# An antibody Fv against a UTRA domain-containing protein

The target is a UTRA domain-containing protein from Hyphomicrobiales.

Target sequence: MPVEIDRPVAGDEVVLLERTTPQRYREWLIALTGGIEGVPAEIRNRIPAPEEELKTLLARMLPGDELWLARSRRFEPTALIGNRGIAVVRNGHAVWYRIGMHH

Starting design, numbered sequentially along each chain: VH: EVQLVQSGAEVKKPGSSVKVSCKASGGTLSSVGFNWVRQAPGQGLEWMGGILRFLGVSNYAQKFQGRVTITADESTSTAYMELSSLRSEDTAVYFCARLFFPGHKWYEIWGQGTMVTVSS VL: QSVLTQPPSASGTPGLRVTISCSGSSSNIGKGTVNWYQHLPGTAPKLLIHSNNKRPSGVPDRFSGSKSGTSASLAISGLQSEDEADYYCAASQYLFLKEVFGGGTKLTVL

Folding the sequences together gives this model.
């Protein structure tokens, strides 16, 4: 059974950064890993499409909802505090959040 | 302070399987991913495989393809490595490592190691 | 038999500089990046250098790494007695999703 990793949040629990898409979110996380070169060819075909990876989060969206890059309110990455992720935003407020990277 | 605590030493018979756990304490598991490395007595370090959660992908060294499975359980902050069809040459200390990327710098935390002895 | 070749041993004098070489191929070092690990027997390995030449927090700046073509080098300046350890290079493509280790170098501080 897949473990639910999408959590409901109040709008002030995360800081919204910018509107995004599943593909741009994946690229953002890859960029945060310090400039990793392209994915090896033998692995590339086994990586789910970005939309498939986010399938359960996307299923929570209603018409008019947006996807936003976001971070935790407490955020000191060099002290290993906080996280970055992707939020479903409804009427200007985050309602669901998935952590993509803990610091 | 985050620590990785691995399951205890195991003695296994040839042909059986072992599942080593690696639990993050004092923090969460959902970092970039987990890496598994072993060291047989008198030998160097040997990469076994790893998993990247944010990409939904795992990969294994060719030597272990078909015998190793690496998984993670976010709800318990625990990573697992299962090695099947054990042989005496699988006797080794098995390490897990967790990767972090604070400010584009790679940071790793390693577990204490788990001795697995395979003997008849 | 390791995919990456390191000298089995090296020695250095306290206060001076030592280098440890790592030789690979176009299929590993040539198209990936190199990490270096310090390993004291009985303990867990410690990451010293990642992405060819970058140090994680807490690693002294007397450790430095470089990569050229299909080879890499770890340099330790201001050598200290506690630097006596085994040192491993590793070639990675996309973090740890494709990684191979060198055979290791036992460094003795004389």
């Amino acid at each position: 059974m897949p473990v639910e990793i999408d959590r409901p949040v109040a709008g002030d629990e995360v800081v919204l950064l910018e509107r995004t898409t599943p593909q741009r979110y994946r690229e953002w996380l890859i960029a945060l890993t310090g400039g990793i070169e392209g994915v090896p060819a033998e692995i590339r075909n086994r990586i789910p499409a970005p939309e498939e990876e986010l399938k359960t989060l996307l299923a929570r969206m209603l018409p008019g909802d947006e996807l936003w890059l976001a971070r935790s309110r407490r955020f000191e990455p060099t002290a290993l505090i906080g996280n970055r992720g992707i939020a479903v935003v409804r009427n200007g407020h985050a309602v669901w959040y998935r952590i993509g990277m803990h610091h | 302070e985050v620590q990785l605590v691995q399951s205890g030493a195991e003695v296994k018979k040839p042909g059986s399987s072992v599942k080593v756990s690696c639990k993050a304490s004092g923090g969460t598991l959902s970092s970039v991913g987990f890496n598994w490395v072993r060291q047989a007595p008198g030998q160097g370090l040997e990469w076994m495989g790893g998993i990247l959660r944010f990409l939904g992908v795992s990969n294994y060294a060719q030597k272990f393809q078909g015998r190793v499975t690496i998984t993670a359980d976010e709800s318990t902050s625990t990573a697992y490595m299962e090695l099947s069809s054990l042989r005496s040459e699988d006797t080794a200390v098995y390490f897990c490592a967790r990767l972090f990327f604070p400010g584009h710098k790679w940071y790793e935390i390693w577990g204490q190691g788990t001795m697995v002895t395979v003997s008849s | 038999q390791s995919v990456l070749t390191q000298p089995p041993s090296a020695s250095g004098t306290p206060g001076l500089r030592v280098t440890i070489s790592c030789s690979g191929s176009s299929s590993n070092i040539g198209k990936g990046t190199v990490n270096w690990y310090q390993h004291l027997p009985g303990t867990a390995p410690k990451l010293l250098i990642h992405s060819n030449n970058k140090r994680p927090s807490g690693v002294p700046d007397r450790f430095s790494g470089s990569k050229s073509g299909t080879s890499a080098s770890l340099a330790i300046s201001g050598l200290q007695s506690e630097d006596e350890a085994d040192y491993y290079c590793a070639a990675s493509q996309y973090l740890f999703l494709k990684e191979v280790f060198g055979g290791g170098t036992k460094l003795t501080v004389l």

Nothing here is measured in the laboratory: all structures and binding effects are computational predictions.

## Light CDR3 and the target's I36–P40 loop

Heavy S30N with light K54R and Y94K appears detrimental to predicted binding. Light Y94 lies against target I36, V39 and P40, whereas the lysine packs only on G34. Heavy N30 settles against target H102, and light 54 stays out of contact. The pose shifts, and heavy CDR2 loses packing on target R26 and R46. A charged chain may suit the nonpolar loop poorly, but the starting design remains the working design either way.

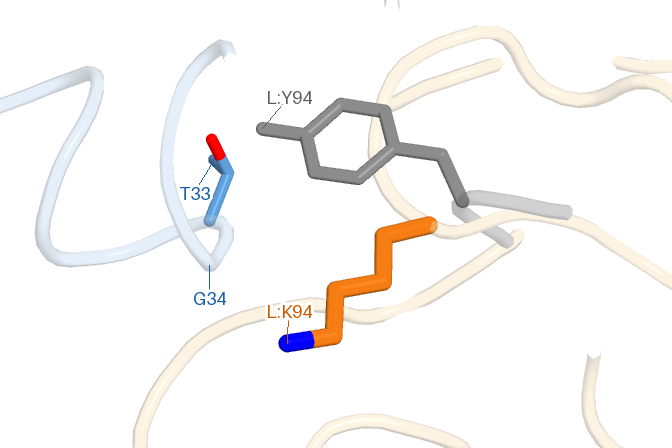
Light Y94K near target T33 and G34, with the old binder laid onto the new pose; old side chains are gray, new ones orange and target residues blue. In every panel, a dashed line is a polar contact in that particular model; the text follows the consensus of the predictions, so the two can differ.

The variant with heavy V32F, heavy R53Y and light Y94H is dropped, as it is predicted to bind far worse. The histidine hydrogen-bonds to the target G35 backbone but gives up P40, and light L95 loses target I36. Heavy F32 adds packing on target T33 and M101, while heavy Y53 only grazes E53. These exchanges do not readily explain so large a fall.

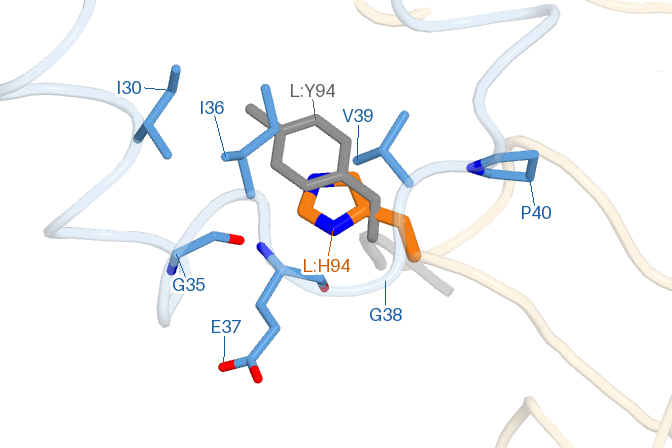
Light Y94H with target I30 and the G35–P40 stretch.

The predicted affinity conferred by heavy F54M and S58K with light Q93L and Y94F trails that of the working design. Light F94 keeps the tyrosine's partners and adds target I43, and light L93 brushes the same loop. Heavy M54 still touches target L29, I30 and T33, and heavy K58 retains the backbone hydrogen bond to R46. The contacts offer no clear cause, though flexible methionine may fit less snugly than a ring.

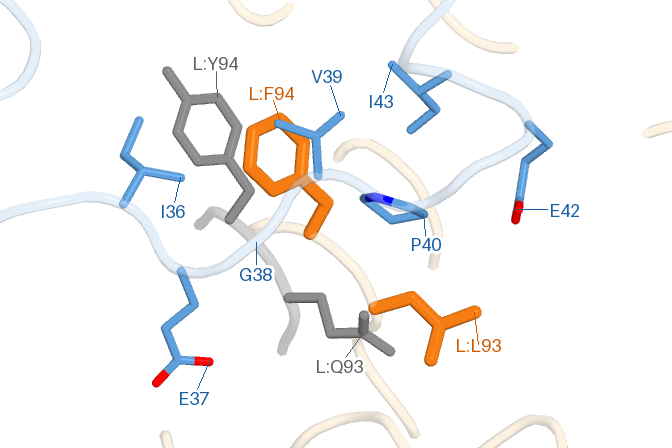
Light Y94F and Q93L with target I36–P40, E42 and I43.

## The heavy loops around target I30 and T33

In predicted binding, heavy S31T, F100V and F101L leave the binder on par with the working design, so they are not carried forward. Heavy T31 gains packing on target G100 and M101 and a hydrogen bond to the G100 backbone, while the small valine loses target H103. Gain and loss may cancel. Heavy L101 still reaches target T33, suggesting that this contact needs no ring.

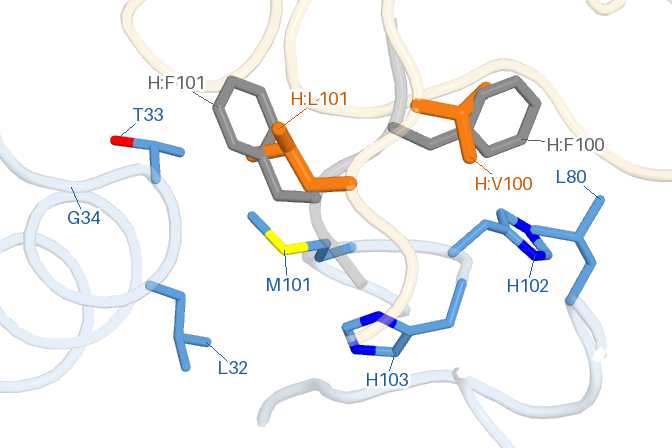
Heavy F101L and F100V with target L32–G34, L80 and M101–H103.

Heavy F54N, L55W and P102E appear to weaken modelled binding. The asparagine abandons target L29, I30 and T33 for a hydrogen bond to the G100 backbone. The tryptophan reaches target P48 and bonds to E53 but leaves I30, and the glutamate trades L80 for P77. New polar bonds probably fail to repay uncovering the helix's hydrophobic face.

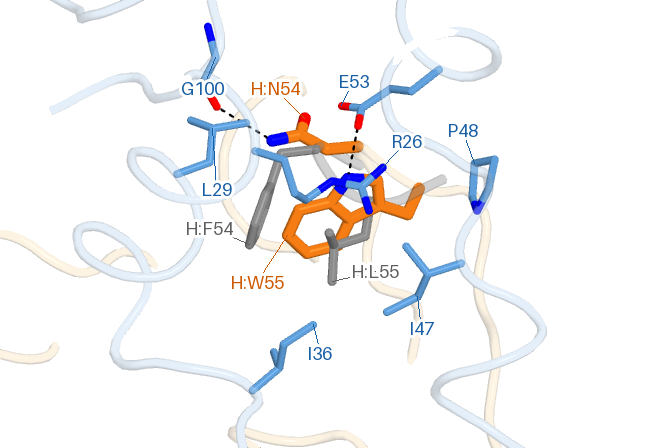
Heavy L55W and F54N with target R26, L29, I36, I47, P48, E53 and G100.

The variant combining heavy F101Y and G103L with light L95F and L97F is also set aside, with weaker predicted binding. Heavy Y101 adds target L32, heavy L103 packs on P77 and T78, and light F97 on I43. However, light F95 loses the leucine's hold on target T33 and I36, and heavy L55 and N59 lose R26 and I43 respectively. The extra bulk may displace contacts that already fit.

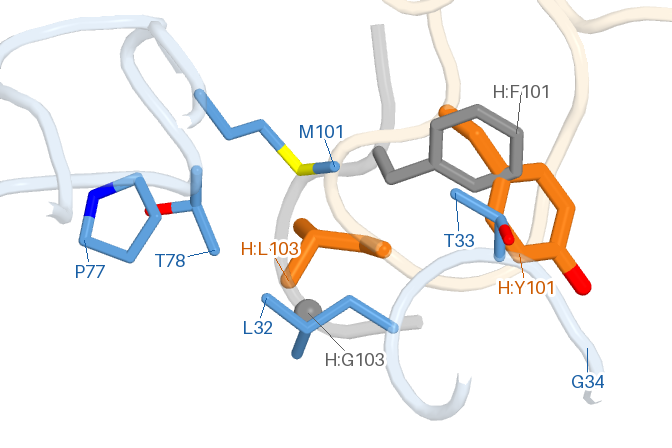
Heavy F101Y and G103L with target L32–G34, P77, T78 and M101.

The computed affinity with heavy S30T, heavy L55T and light L97R falls far below that of the working design. No reliable pose emerges, so the new contacts are unknown. Threonine is shorter and more polar than heavy L55, which spans target R26, I30 and I47, and the arginine puts a charge near hydrophobic target I43. Either could plausibly contribute.

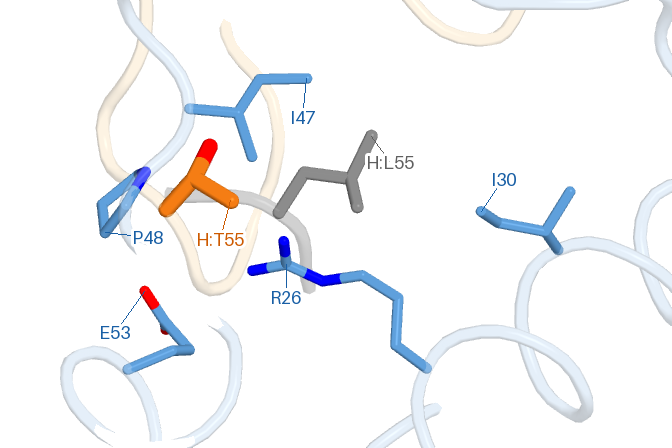
Heavy L55T laid onto the earlier design's pose, with target R26, I30, I47, P48 and E53.

## Heavy CDR3 and its neighbours

Heavy H104P is predicted to make the binder superior to the working design, and it is carried forward. The histidine packs on target L32, while the proline has no lasting target contact, so contacts do not explain the gain. Proline restricts the backbone and may hold the loop in a favorable shape.

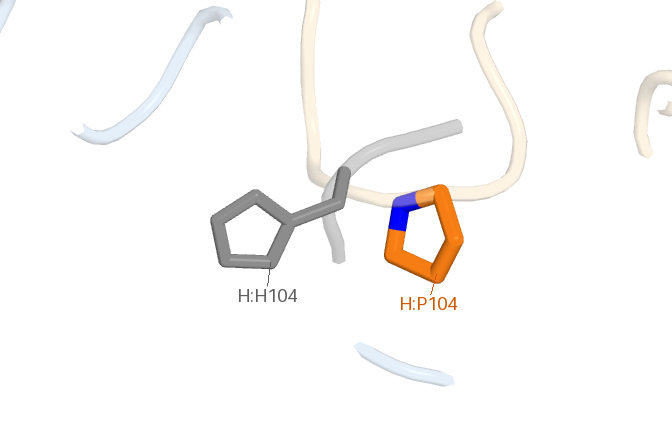
Heavy H104P, with the old binder laid onto the new pose and no target residue close enough to draw.

Heavy F100L appears detrimental to computed binding. In the working design the phenylalanine now only grazes target H102, and the leucine loses even that. This lone mutation suggests that the ring contributes reach or loop support, although valine was tolerated earlier alongside other changes.

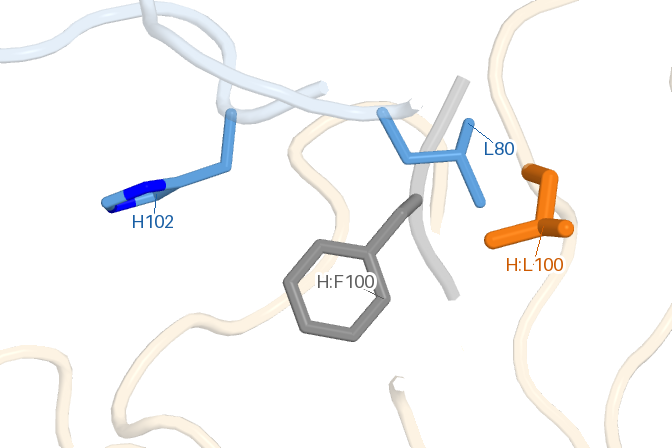
Heavy F100L with target L80 and H102.

The heavy L55F, V57R and F101W variant is dropped, with far poorer predicted binding. Its placement on the target is uncertain. All three mutations enlarge residues already in contact, so crowding is possible. Heavy V57 also packs on target R46 and I47, where an arginine could meet a like charge.

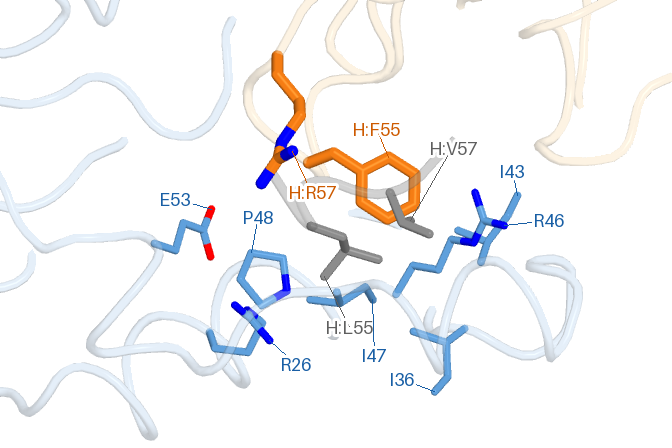
Heavy L55F and V57R with target R26, I36, I43, R46, I47, P48 and E53.

The expected affinity from heavy V57I, S58I and P102R with light S57A trails the working design's by a wide margin. Again the pose is too uncertain to read. Heavy V57 and S58 normally meet target R46, and heavy P102 packs on L80 and H103, so two separate patches may be disturbed. Light S57 only skims target L80 to begin with.

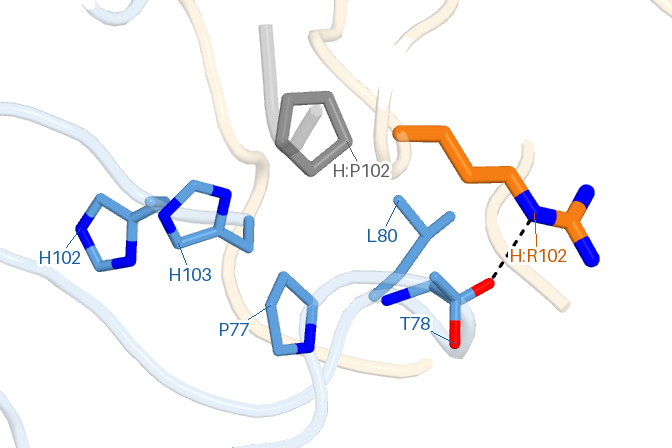
Heavy P102R with target P77, T78, L80, H102 and H103.

For binding the target, heavy F100K and F101D with light Y94L are predicted to make the binder far inferior. Neither charged residue holds a contact, and light L94 keeps target V39 and P40 but loses G38. The pose shifts, with heavy P102 moving from target L80 to T33. Aspartate is probably too short and polar to cover T33 as phenylalanine does.

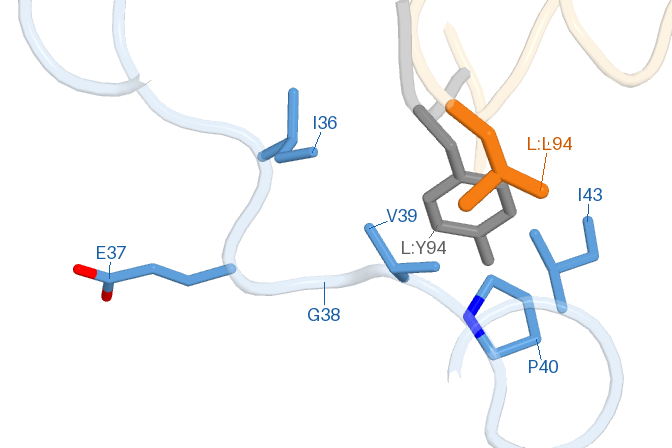
Light Y94L with target I36–P40 and I43.

Heavy F100Y, F101L and G103K with light F96G appear beneficial to predicted binding, and this variant becomes the working design. Heavy Y100 packs on target L80 and H103 and hydrogen-bonds to H103, plausibly through its added hydroxyl. Heavy K103, replacing a glycine without contacts, packs on target G34 and forms a backbone-to-backbone hydrogen bond with L32. Heavy L101 keeps target T33, and light 96 stays off the interface. Heavy P102 trades target L80 for M101, while heavy P104 and K105 reach T78 and L80. The whole loop seems better seated, though no single mutation can take the credit.

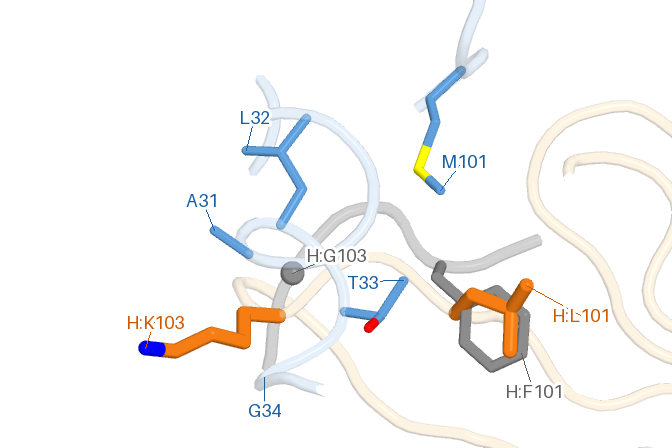
Heavy F101L and G103K with target A31–G34 and M101.

The heavy L52V, L101R and Y107F variant is kept as the working design, since it is predicted to bind better. Arginine preserves the packing on target T33, presumably with its long hydrocarbon stem, and phenylalanine still covers L80. Heavy V52 loses a faint touch on target I36. Heavy K105 gains target T78 as heavy F54 loses T33, leaving the cause of the improvement unclear.

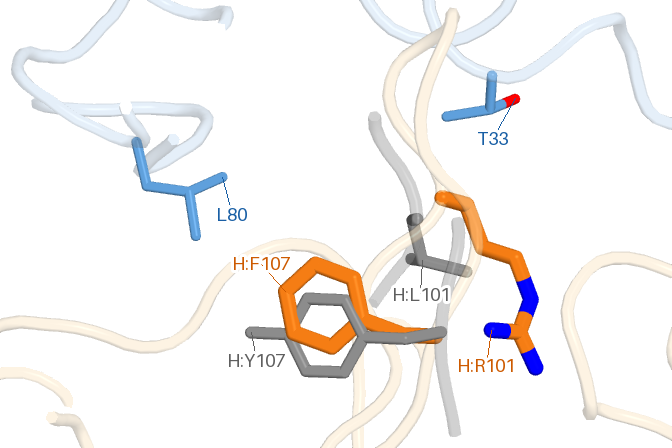
Heavy L101R and Y107F with target T33 and L80.

## Heavy and light CDR3 together

The predicted affinity conferred by heavy S30D, R101S and F107L with light Y94F is below that of the working design. Serine loses target T33, leucine only brushes L80, and heavy K105 leaves T78 and L80. Heavy 30 still just grazes target H102. Without a hydroxyl, light F94 lacks the tyrosine's hydrogen bond to the target G38 backbone. Gains elsewhere, including a salt bridge from light K98 to target E42, apparently do not compensate.

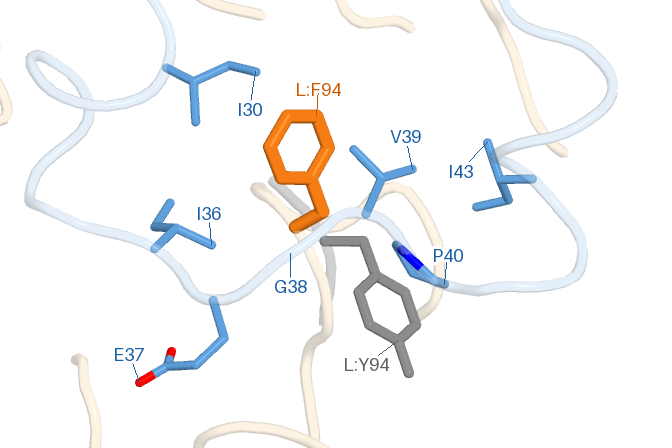
Light Y94F with target I30, I36–P40 and I43.

## The whole interface

The best design carries heavy L52V, F100Y, F101R, G103K, H104P and Y107F, plus light F96G. It is predicted to bind far better than the start, with a confidently modelled interface.

Final design: VH: EVQLVQSGAEVKKPGSSVKVSCKASGGTLSSVGFNWVRQAPGQGLEWMGGIVRFLGVSNYAQKFQGRVTITADESTSTAYMELSSLRSEDTAVYFCARLYRPKPKWFEIWGQGTMVTVSS VL: QSVLTQPPSASGTPGLRVTISCSGSSSNIGKGTVNWYQHLPGTAPKLLIHSNNKRPSGVPDRFSGSKSGTSASLAISGLQSEDEADYYCAASQYLGLKEVFGGGTKLTVL

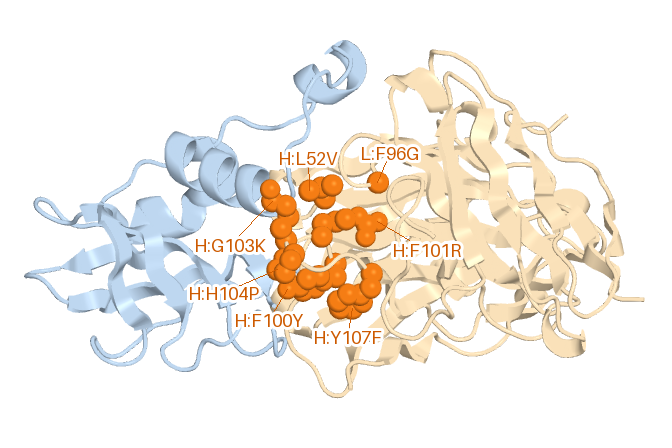
The final complex, with the target pale blue, the binder pale orange and side chains that differ from the start as orange spheres.

The predictions favor keeping heavy CDR2's contacts: hydrophobic F54 and L55 on the target's R26–I30 helix, compact V57 on R46 and I47, and hydrogen bonds from the S58 backbone and N59 to R46. On the light chain, they favor Y94 against target G38–P40 and L95 against T33 and I36. Every variant replacing light Y94 fares worse, although each carries other mutations too.

In heavy CDR3, they favor tyrosine at 100 for target L80 and H103, an aromatic ring at 107 for L80, and a long aliphatic stretch at 101 for T33, as in leucine or arginine. Prolines at 102 and 104 and lysines at 103 and 105 complete the preferred loop. As far as these mostly combined mutations show, avoid short polar residues at heavy 54, 55 and 101, extra bulk at heavy 55 and 57 or light 95, and trading established hydrophobic packing for an isolated polar bond.